Editing an antibody against an AraC/XylS-type helix-turn-helix protein

The target is an HTH araC/xylS-type domain-containing protein from Hyphomicrobiales: MIELCESLMADLELSAGTAGKVREILLLNLMRPTSFDVVASRLHMTIRTLRRKLDQENTSFRKLGDELKMQVAIKYLRDTELPMDDIAHSLGFSEAAILRRALKRWTNTGPREFRGGRHSVRN

The starting antibody Fv, with its heavy chain (HC) and light chain (LC) each numbered sequentially: VH: EVQLVESGGGLVQPGGSLRLSCAASGFNVGNFDMNWVRQAPGKGLEWVSYIDYNDDDTYYADSVKGRFTISRDNAKNSLYLQMNSLRAEDTAVYYCARNDDYYTGPEGPNSFEYWGQGTLVTVSS VL: DIVMTQSPLSLPVTPGEPASISCRSSQSLLNSYGLNLLDWYLQKPGQSPQLLIYLGSNRDSGVPDRFSGSGSGTDFTLKISRVEAEDVGVYYCMQSLGDYTFGQGTRLEIK

Co-folded model of the target and the binder:
């Protein structure tokens, strides 16, 4: 888990934008919903200012959270043999079916595409 | 500063069609889940439809499924409800509503933080 | 669908007196995080609905502290500690665990 988080942090470039700073905060607590006011406080911004900056970057707080969860889910599928139920629970989804639907929507593919022979080999 | 303004309501005969519009300002409509909620005269609130920010997922109440289509146009920052095969029971004020983005994740709170003023649809012969 | 049942449906109150509105769901509204996915909305006469309470007990920004929400799982209560004339309207509970459903509404009126 710590190793996967560190790998994901290495794959994510630290952004100069506000969205990048929000992503860093969200990555520390993917298992629970994170409230907007907690993140705004960490960034020394009002909720209004943070919303405006994220809107200018064509995103939203919820969208950033979803993106990170999907990126982590894809990393788990690619790099581990964890069952879908375990991945879903580690990311705060109540059921694997909810995560599976979100992954299909997000990637236009299913979890099998990330666990095919190319992704599951030990080479 | 967040504002939602509905339009396109009016009087229509049973079996007819209308398209409702919701003009948004103060945010980008493509980054939020958006809803239609209706209220028949003298009655309670009924959720009608939502579209998630990805446009791949649209959801409808059983009472309108197959007759109504929700959509949005990000270039115009607007939400739409195409209503076909209208019935007398579709008579209502139709509200556009935005879900909040206060918590992350699909199982977080999903309150309707912002509402428009509504547009009246009357289906009568 | 998750059925939401409010009581009473009509609530005449004397100004300055407390009021209490009950909402019961056909199943638990606790999500996997232990959060109650229950909101309260007020629709004042001639206005669109406005959010009062989210997650069962949290007041939305700008809502007076005389409004409080309580309860968990299937049984929820909205209380107004001291009703004012501006509180007149119809109160709705709503669940967001599944496809959104509202209670029937409680009409609060000054007697």
């Amino acid at each position: 888990m710590i190793e996967l988080c560190e790998s994901l942090m290495a794959d994510l470039e630290l952004s100069a934008g506000t969205a990048g700073k929000v992503r860093e905060i969200l990555l520390l607590n993917l298992m629970r919903p994170t409230s907007f006011d907690v993140v705004a406080s960490r960034l020394h911004m009002t909720i209004r200012t943070l919303r405006r900056k994220l809107d200018q970057e064509n995103t939203s707080f919820r969208k950033l959270g979803d993106e990170l969860k999907m990126q982590v889910a894809i990393k788990y599928l690619r790099d581990t043999e964890l069952p879908m139920d375990d991945i879903a629970h580690s990311l705060g989804f109540s059921e694997a079916a909810i995560l599976r639907r979100a992954l299909k929507r997000w990637t236009n593919t299913g979890p099998r595409e990330f666990r095919g022979g190319r992704h599951s080999v030990r080479n | 500063e967040v504002q939602l303004v509905e339009s396109g309501g009016g009087l229509v005969q049973p079996g007819g069609s209308l398209r409702l519009s919701c003009a948004a300002s103060g945010f980008n409509v493509g980054n939020f889940d958006m809803n239609w909620v209706r209220q028949a005269p003298g009655k309670g609130l009924e959720w009608v439809s939502y579209i998630d920010y990805n446009d791949d997922d649209t959801y409808y109440a059983d009472s309108v499924k197959g007759r109504f289509t929700i959509s949005r146009d990000n270039a115009k920052n607007s939400l739409y409800l195409q209503m076909n095969s209208l019935r007398a029971e579709d008579t209502a004020v139709y509200y556009c509503a935005r879900n909040d983005d206060y918590y992350t994740g699909p199982e977080g709170p999903n309150s309707f933080e912002y509402w428009g003023q509504g547009t009246l649809v009357t289906v009568s012969s | 669908d998750i059925v939401m049942t409010q009581s009473p449906l009509s609530l005449p109150v004397t100004p300055g007196e407390p009021a209490s509105i009950s909402c019961r769901s056909s199943q638990s509204l606790l999500n996997s995080y232990g959060l109650n996915l229950l909101d309260w909305y007020l629709q004042k006469p001639g206005q669109s609905p406005q959010l009062l309470i989210y997650l069962g007990s949290n007041r939305d920004s700008g809502v007076p502290d005389r409004f409080s929400g309580s309860g968990s799982g299937t049984d929820f209560t909205l209380k107004i500690s001291r009703v004012e004339a501006e509180d007149v309207g119809v109160y709705y509970c709503m669940q967001s665990l599944g496809d959104y459903t509202f209670g029937q509404g409680t009409r609060l009126e000054i007697k």

All structures and binding outcomes here are computer predictions, not measurements.

In what direction, if any, does HC Y102W/Y103H move binding? Prediction: Downward.

In CDR-H3, HC Tyr102 makes a backbone-to-backbone hydrogen bond with target Phe36, while HC Tyr103 rests against target Pro33 and Ser35. Enlarging one ring while making the other smaller and more polar may disturb this fit, but the variant cannot be placed reliably on the target. The starting design stays.

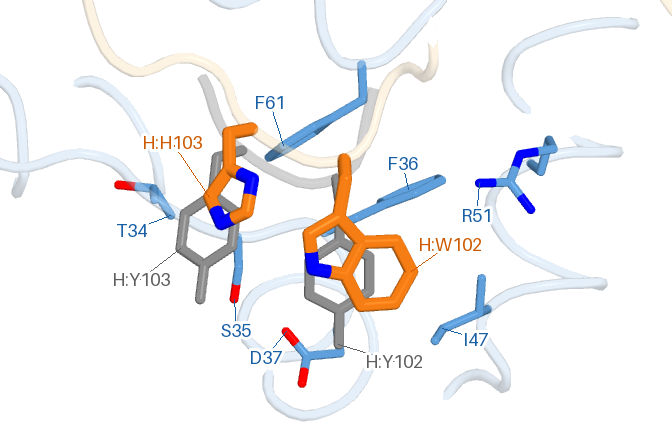
HC Y102W/Y103H near target Ser35, Phe36 and Asp37, with old side chains in gray, new ones in orange and target residues in blue. These views use one predicted model apiece and draw its polar contacts as dashes; the discussion ignores those that don't recur across predictions.

How does pairing HC N31H with LC Y33A change binding? Prediction: It erodes binding severely.

HC Asn31, in CDR-H1, hydrogen-bonds to target Asn58 and Lys63, touches Thr59 and has a backbone hydrogen bond to Ser60. LC Tyr33, in CDR-L1, lies against target Pro33 and Gly92 and bonds to the latter's backbone. Histidine may not fit that polar network, and alanine lacks tyrosine's reach. No dependable pose emerges to show which matters more, and both edits are dropped.

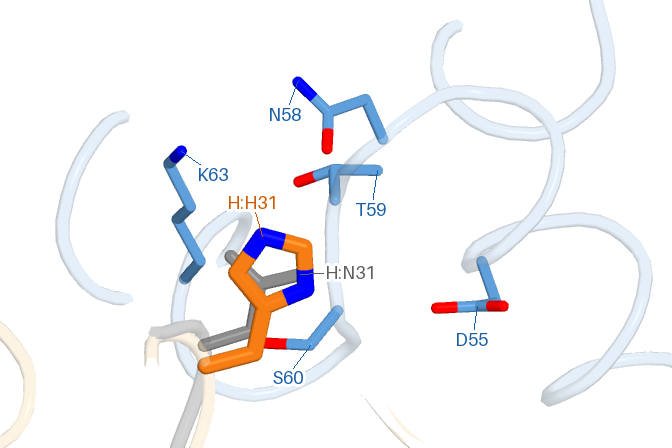
HC N31H with target Asn58, Thr59, Ser60 and Lys63.

Does HC E107R with LC Y33L weaken or strengthen the antibody's grip? Prediction: It weakens it greatly.

HC Glu107, in CDR-H3, hydrogen-bonds to both the backbone and side chain of target Ser94. Arginine reverses the charge and replaces an acceptor with a donor, while leucine lacks the hydroxyl that LC Tyr33 offers target Gly92. Either could hurt, though the new contacts are too uncertain to read. Neither edit is kept.

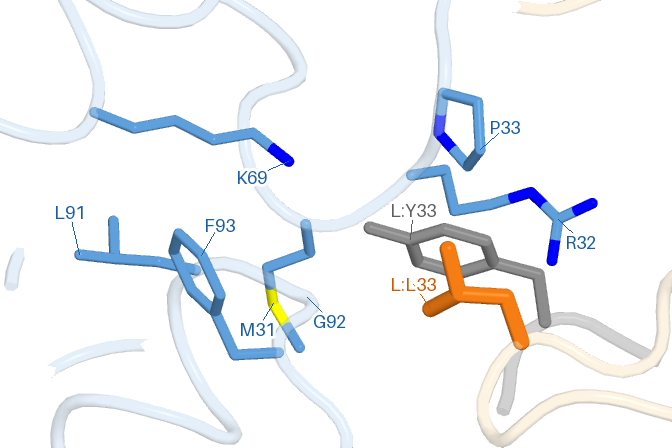
LC Y33L, overlaid on the earlier design's pose, with target Pro33, Gly92 and Phe93.

How does HC F32H/T104F change affinity? Prediction: It probably raises it.

In CDR-H1, HC His32 keeps phenylalanine's contact with target Ser60 and adds a hydrogen bond to target Asp55. In CDR-H3, HC Phe104 gives up threonine's side-chain bond to the backbone of target Thr34 but preserves the bond between their backbones. It still meets target Leu26, Phe61 and Gly65, and now also presses against Thr34 and Lys69. The gain could come from the new polar bond, the broader packing or both. The pair carries forward.

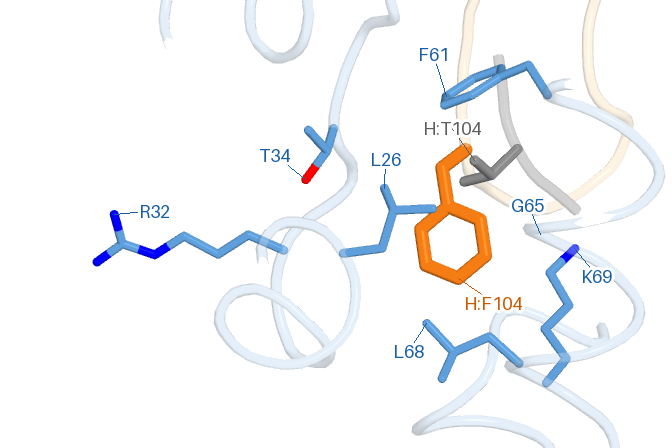
HC T104F among target Leu26, Thr34, Phe61, Gly65 and Lys69.

Which way, if any, does HC D100E/Y102W shift binding? Prediction: Neither way; it stays about level.

At HC position 100 in CDR-H3, the longer glutamate preserves aspartate's salt bridge to target Arg51. HC Trp102 loses tyrosine's contact with that arginine but retains the backbone bond to target Phe36. Tolerance of tryptophan here hints that HC Y103H caused the earlier loss, although the surrounding sequence differs. The best design so far stands.

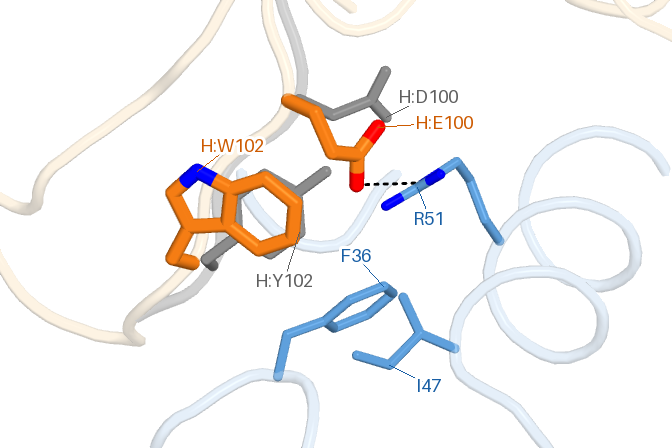
HC D100E/Y102W with target Phe36, Ile47 and Arg51.

What does HC Y102R/Y103F do to binding? Prediction: It erodes it sharply.

HC Tyr102 lies against target Arg51, so an arginine there could bring like charges together. Phenylalanine removes the hydroxyl from HC Tyr103, beside target Pro33 and Ser35. Both explanations are inferences, since the variant has no trustworthy bound arrangement. The edits are discarded.

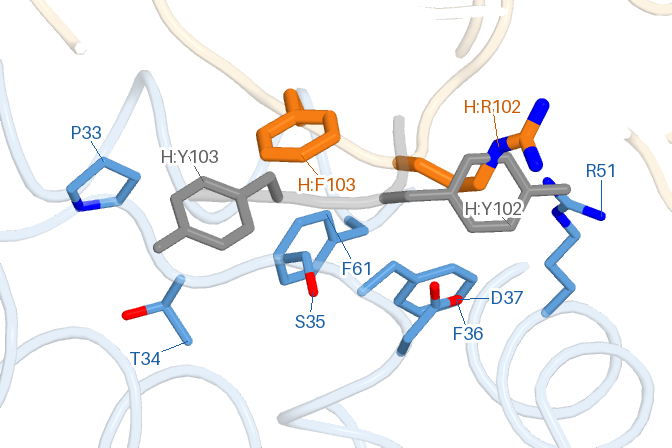
HC Y102R/Y103F with target Pro33, Ser35, Phe36 and Arg51.

Does HC Y53N/P106E loosen or tighten the grip? Prediction: It loosens it drastically.

HC Tyr53, in CDR-H2, lies along target Arg62, Lys63 and Asp66, hydrogen-bonding to the aspartate. HC Pro106, in CDR-H3, sits against target Gly92. Asparagine may be too short to cover the helix as tyrosine does, and glutamate trades proline's rigidity for flexibility and charge. The pose becomes uncertain, and neither edit is retained.

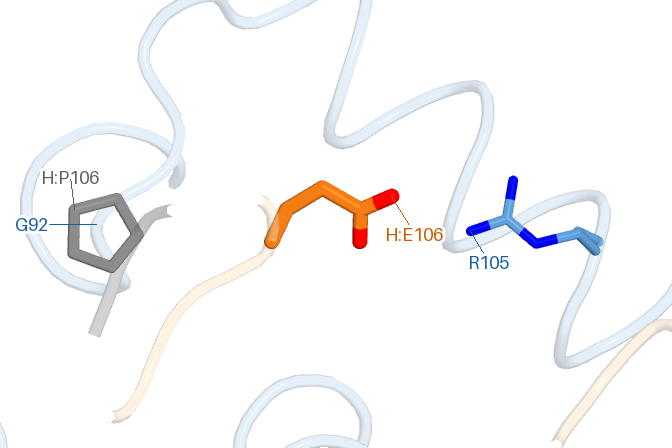
HC P106E, overlaid on the earlier design's pose, with target Gly92 and Arg105.

How does LC N31D affect affinity? Prediction: It probably leaves it unchanged.

Neither asparagine nor aspartate makes a lasting target contact at this CDR-L1 position, which may be why the added charge matters little. LC Asn31 stays.

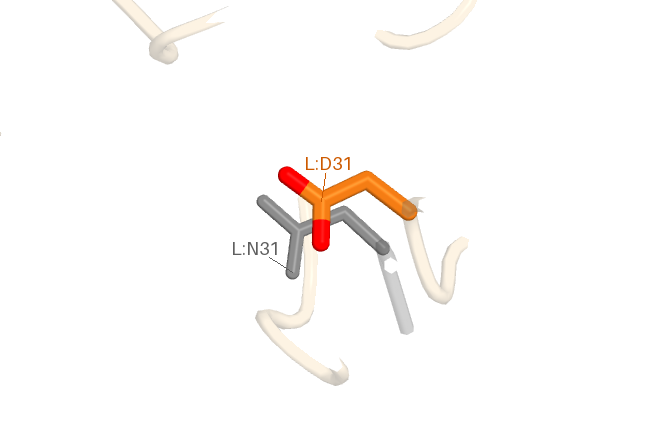
LC N31D, with no target residue close enough to draw.

In what direction does HC D101A with LC Y54I move binding, if at all? Prediction: Upward.

In CDR-H3, HC Ala101 touches target Arg62, as aspartate did. In the framework, LC Tyr54 only grazes target Asp37 and Ile47, and isoleucine makes no persistent contact. HC Phe104 also loses its contact with target Phe61. These contacts do not explain the gain. Alanine might avoid the cost of partly burying an acid that has no salt bridge to the target, but neither edit is tested alone. Both join the best design so far.

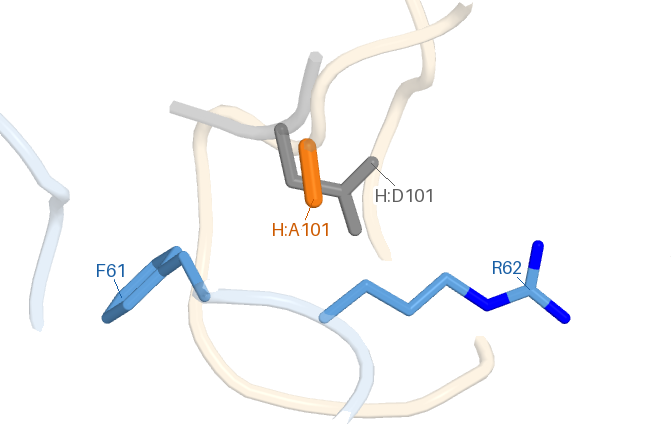
HC D101A beside target Phe61 and Arg62.

How does HC G105I alter binding? Prediction: It boosts binding.

HC Gly105, in CDR-H3, merely brushes target Lys69, whereas isoleucine settles against target Pro33. A branched hydrocarbon suits proline's nonpolar ring, and replacing glycine may also steady the loop. The edit carries forward.

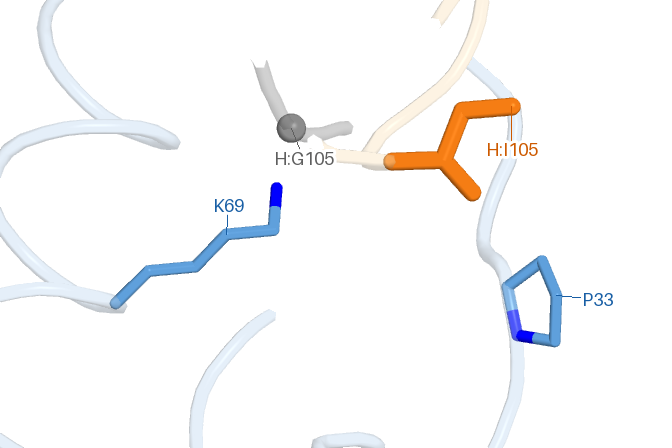
HC G105I with target Pro33 and Lys69.

Does HC N28E strengthen or weaken the grip? Prediction: Neither; it is essentially unchanged.

HC Asn28, in CDR-H1, hydrogen-bonds to target Asn58. Glutamate stays in contact without that bond, suggesting the bond contributes little on balance. The edit is left behind.

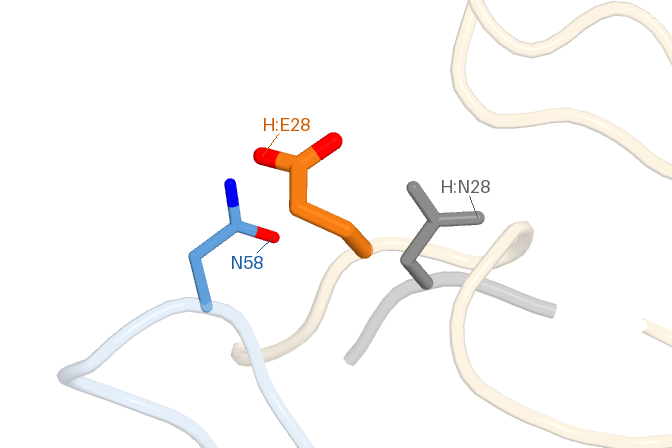
HC N28E beside target Asn58.

What happens to affinity with LC Y33R? Prediction: It probably stays about the same.

Arginine keeps tyrosine's hydrogen bond to the backbone of target Gly92 and leans on that glycine instead of Pro33. Elsewhere, HC Glu107 gains contact with target Ile98. A long hydrogen-bond donor may be enough at this position. Alanine and leucine offer none, though each came with another edit. LC Tyr33 remains.

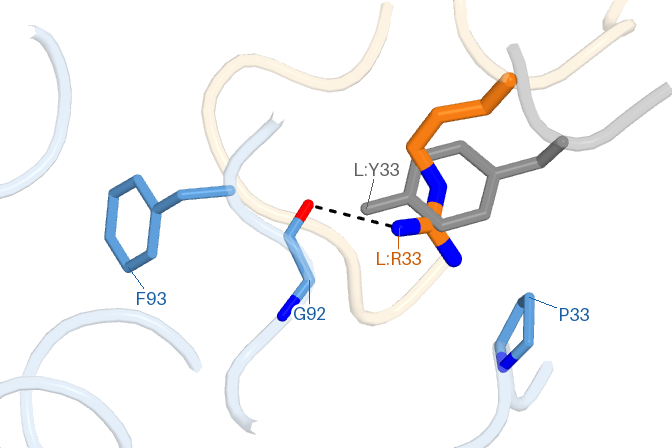
LC Y33R with target Pro33, Gly92 and Phe93.

Which way, if any, does HC N28T move binding? Prediction: It essentially stays put.

Threonine, another small polar residue, preserves asparagine's hydrogen bond to target Asn58. Together with the glutamate result, this suggests a tolerant position. The best design so far keeps HC Asn28.

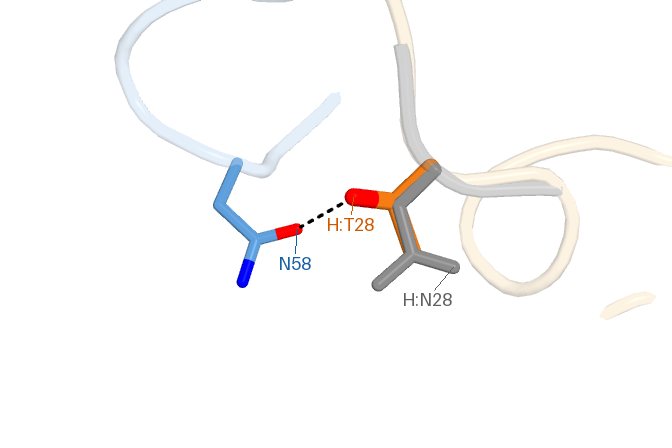
HC N28T beside target Asn58.

How does HC F104S change binding? Prediction: It leaves binding much as it is.

At this stage HC Phe104 contacts target Leu26, Leu30, Thr34, Phe61, Gly65 and Lys69. Serine sheds most of that packing but still touches Phe61, keeps the backbone pairing with Thr34 and, like threonine, adds a side-chain bond to that backbone. Polar bonding may therefore substitute for bulk, which cautions against crediting the ring alone for the earlier gain. HC Phe104 stays.

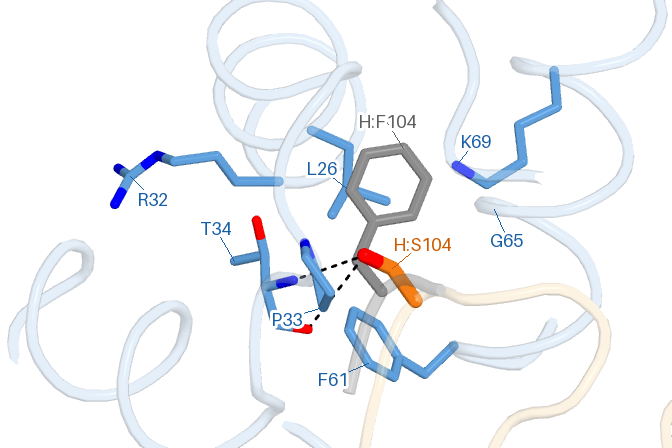
HC F104S among target Leu26, Thr34, Phe61, Gly65 and Lys69.

The best design overall carries HC F32H/D101A/T104F/G105I and LC Y54I. It is predicted to bind far better than the start, with moderate confidence in the modelled interface.

Its sequence is: VH: EVQLVESGGGLVQPGGSLRLSCAASGFNVGNHDMNWVRQAPGKGLEWVSYIDYNDDDTYYADSVKGRFTISRDNAKNSLYLQMNSLRAEDTAVYYCARNDAYYFIPEGPNSFEYWGQGTLVTVSS VL: DIVMTQSPLSLPVTPGEPASISCRSSQSLLNSYGLNLLDWYLQKPGQSPQLLIILGSNRDSGVPDRFSGSGSGTDFTLKISRVEAEDVGVYYCMQSLGDYTFGQGTRLEIK

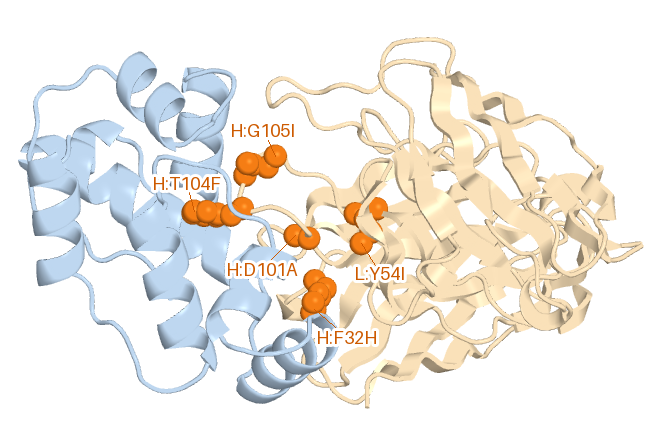
The final complex, with the target in pale blue, the antibody in pale orange and side chains that differ from the start as orange spheres.

For this target, the predictions favor a CDR-H3 that pairs its backbone with target Phe36 and Thr34 through HC positions 102 and 104. Position 102 accepts tyrosine or, in one pairing, tryptophan, while 104 accepts a packing ring or a small hydroxyl side chain. Around target Pro33, they favor HC Tyr103 and a hydrophobic side chain at HC 105, the only gain traced to a single edit. Nearby, HC Pro106 and a long donor at LC 33 meet target Gly92, and HC Glu107 bonds to target Ser94.

Polar contacts complete the modelled interface. HC Asn31 bonds to target Asn58 and Lys63, and HC Tyr53 to target Asp66. Acids meet the target's arginines: HC Asp100 and Glu113 at Arg51, HC Asp33 and Asp52 at Arg62, and HC Asp55 at Arg105. HC His32, HC Ala101 and LC Ile54 are favored as members of pairs, while HC 28 and LC 31 appear forgiving.

The warnings all come from paired edits, so individual blame is uncertain. Within that limit, the predictions favor avoiding arginine at HC 102 or 107 and aliphatic side chains at LC 33, and leaving HC Asn31, Tyr53, Tyr103 and Pro106 in place.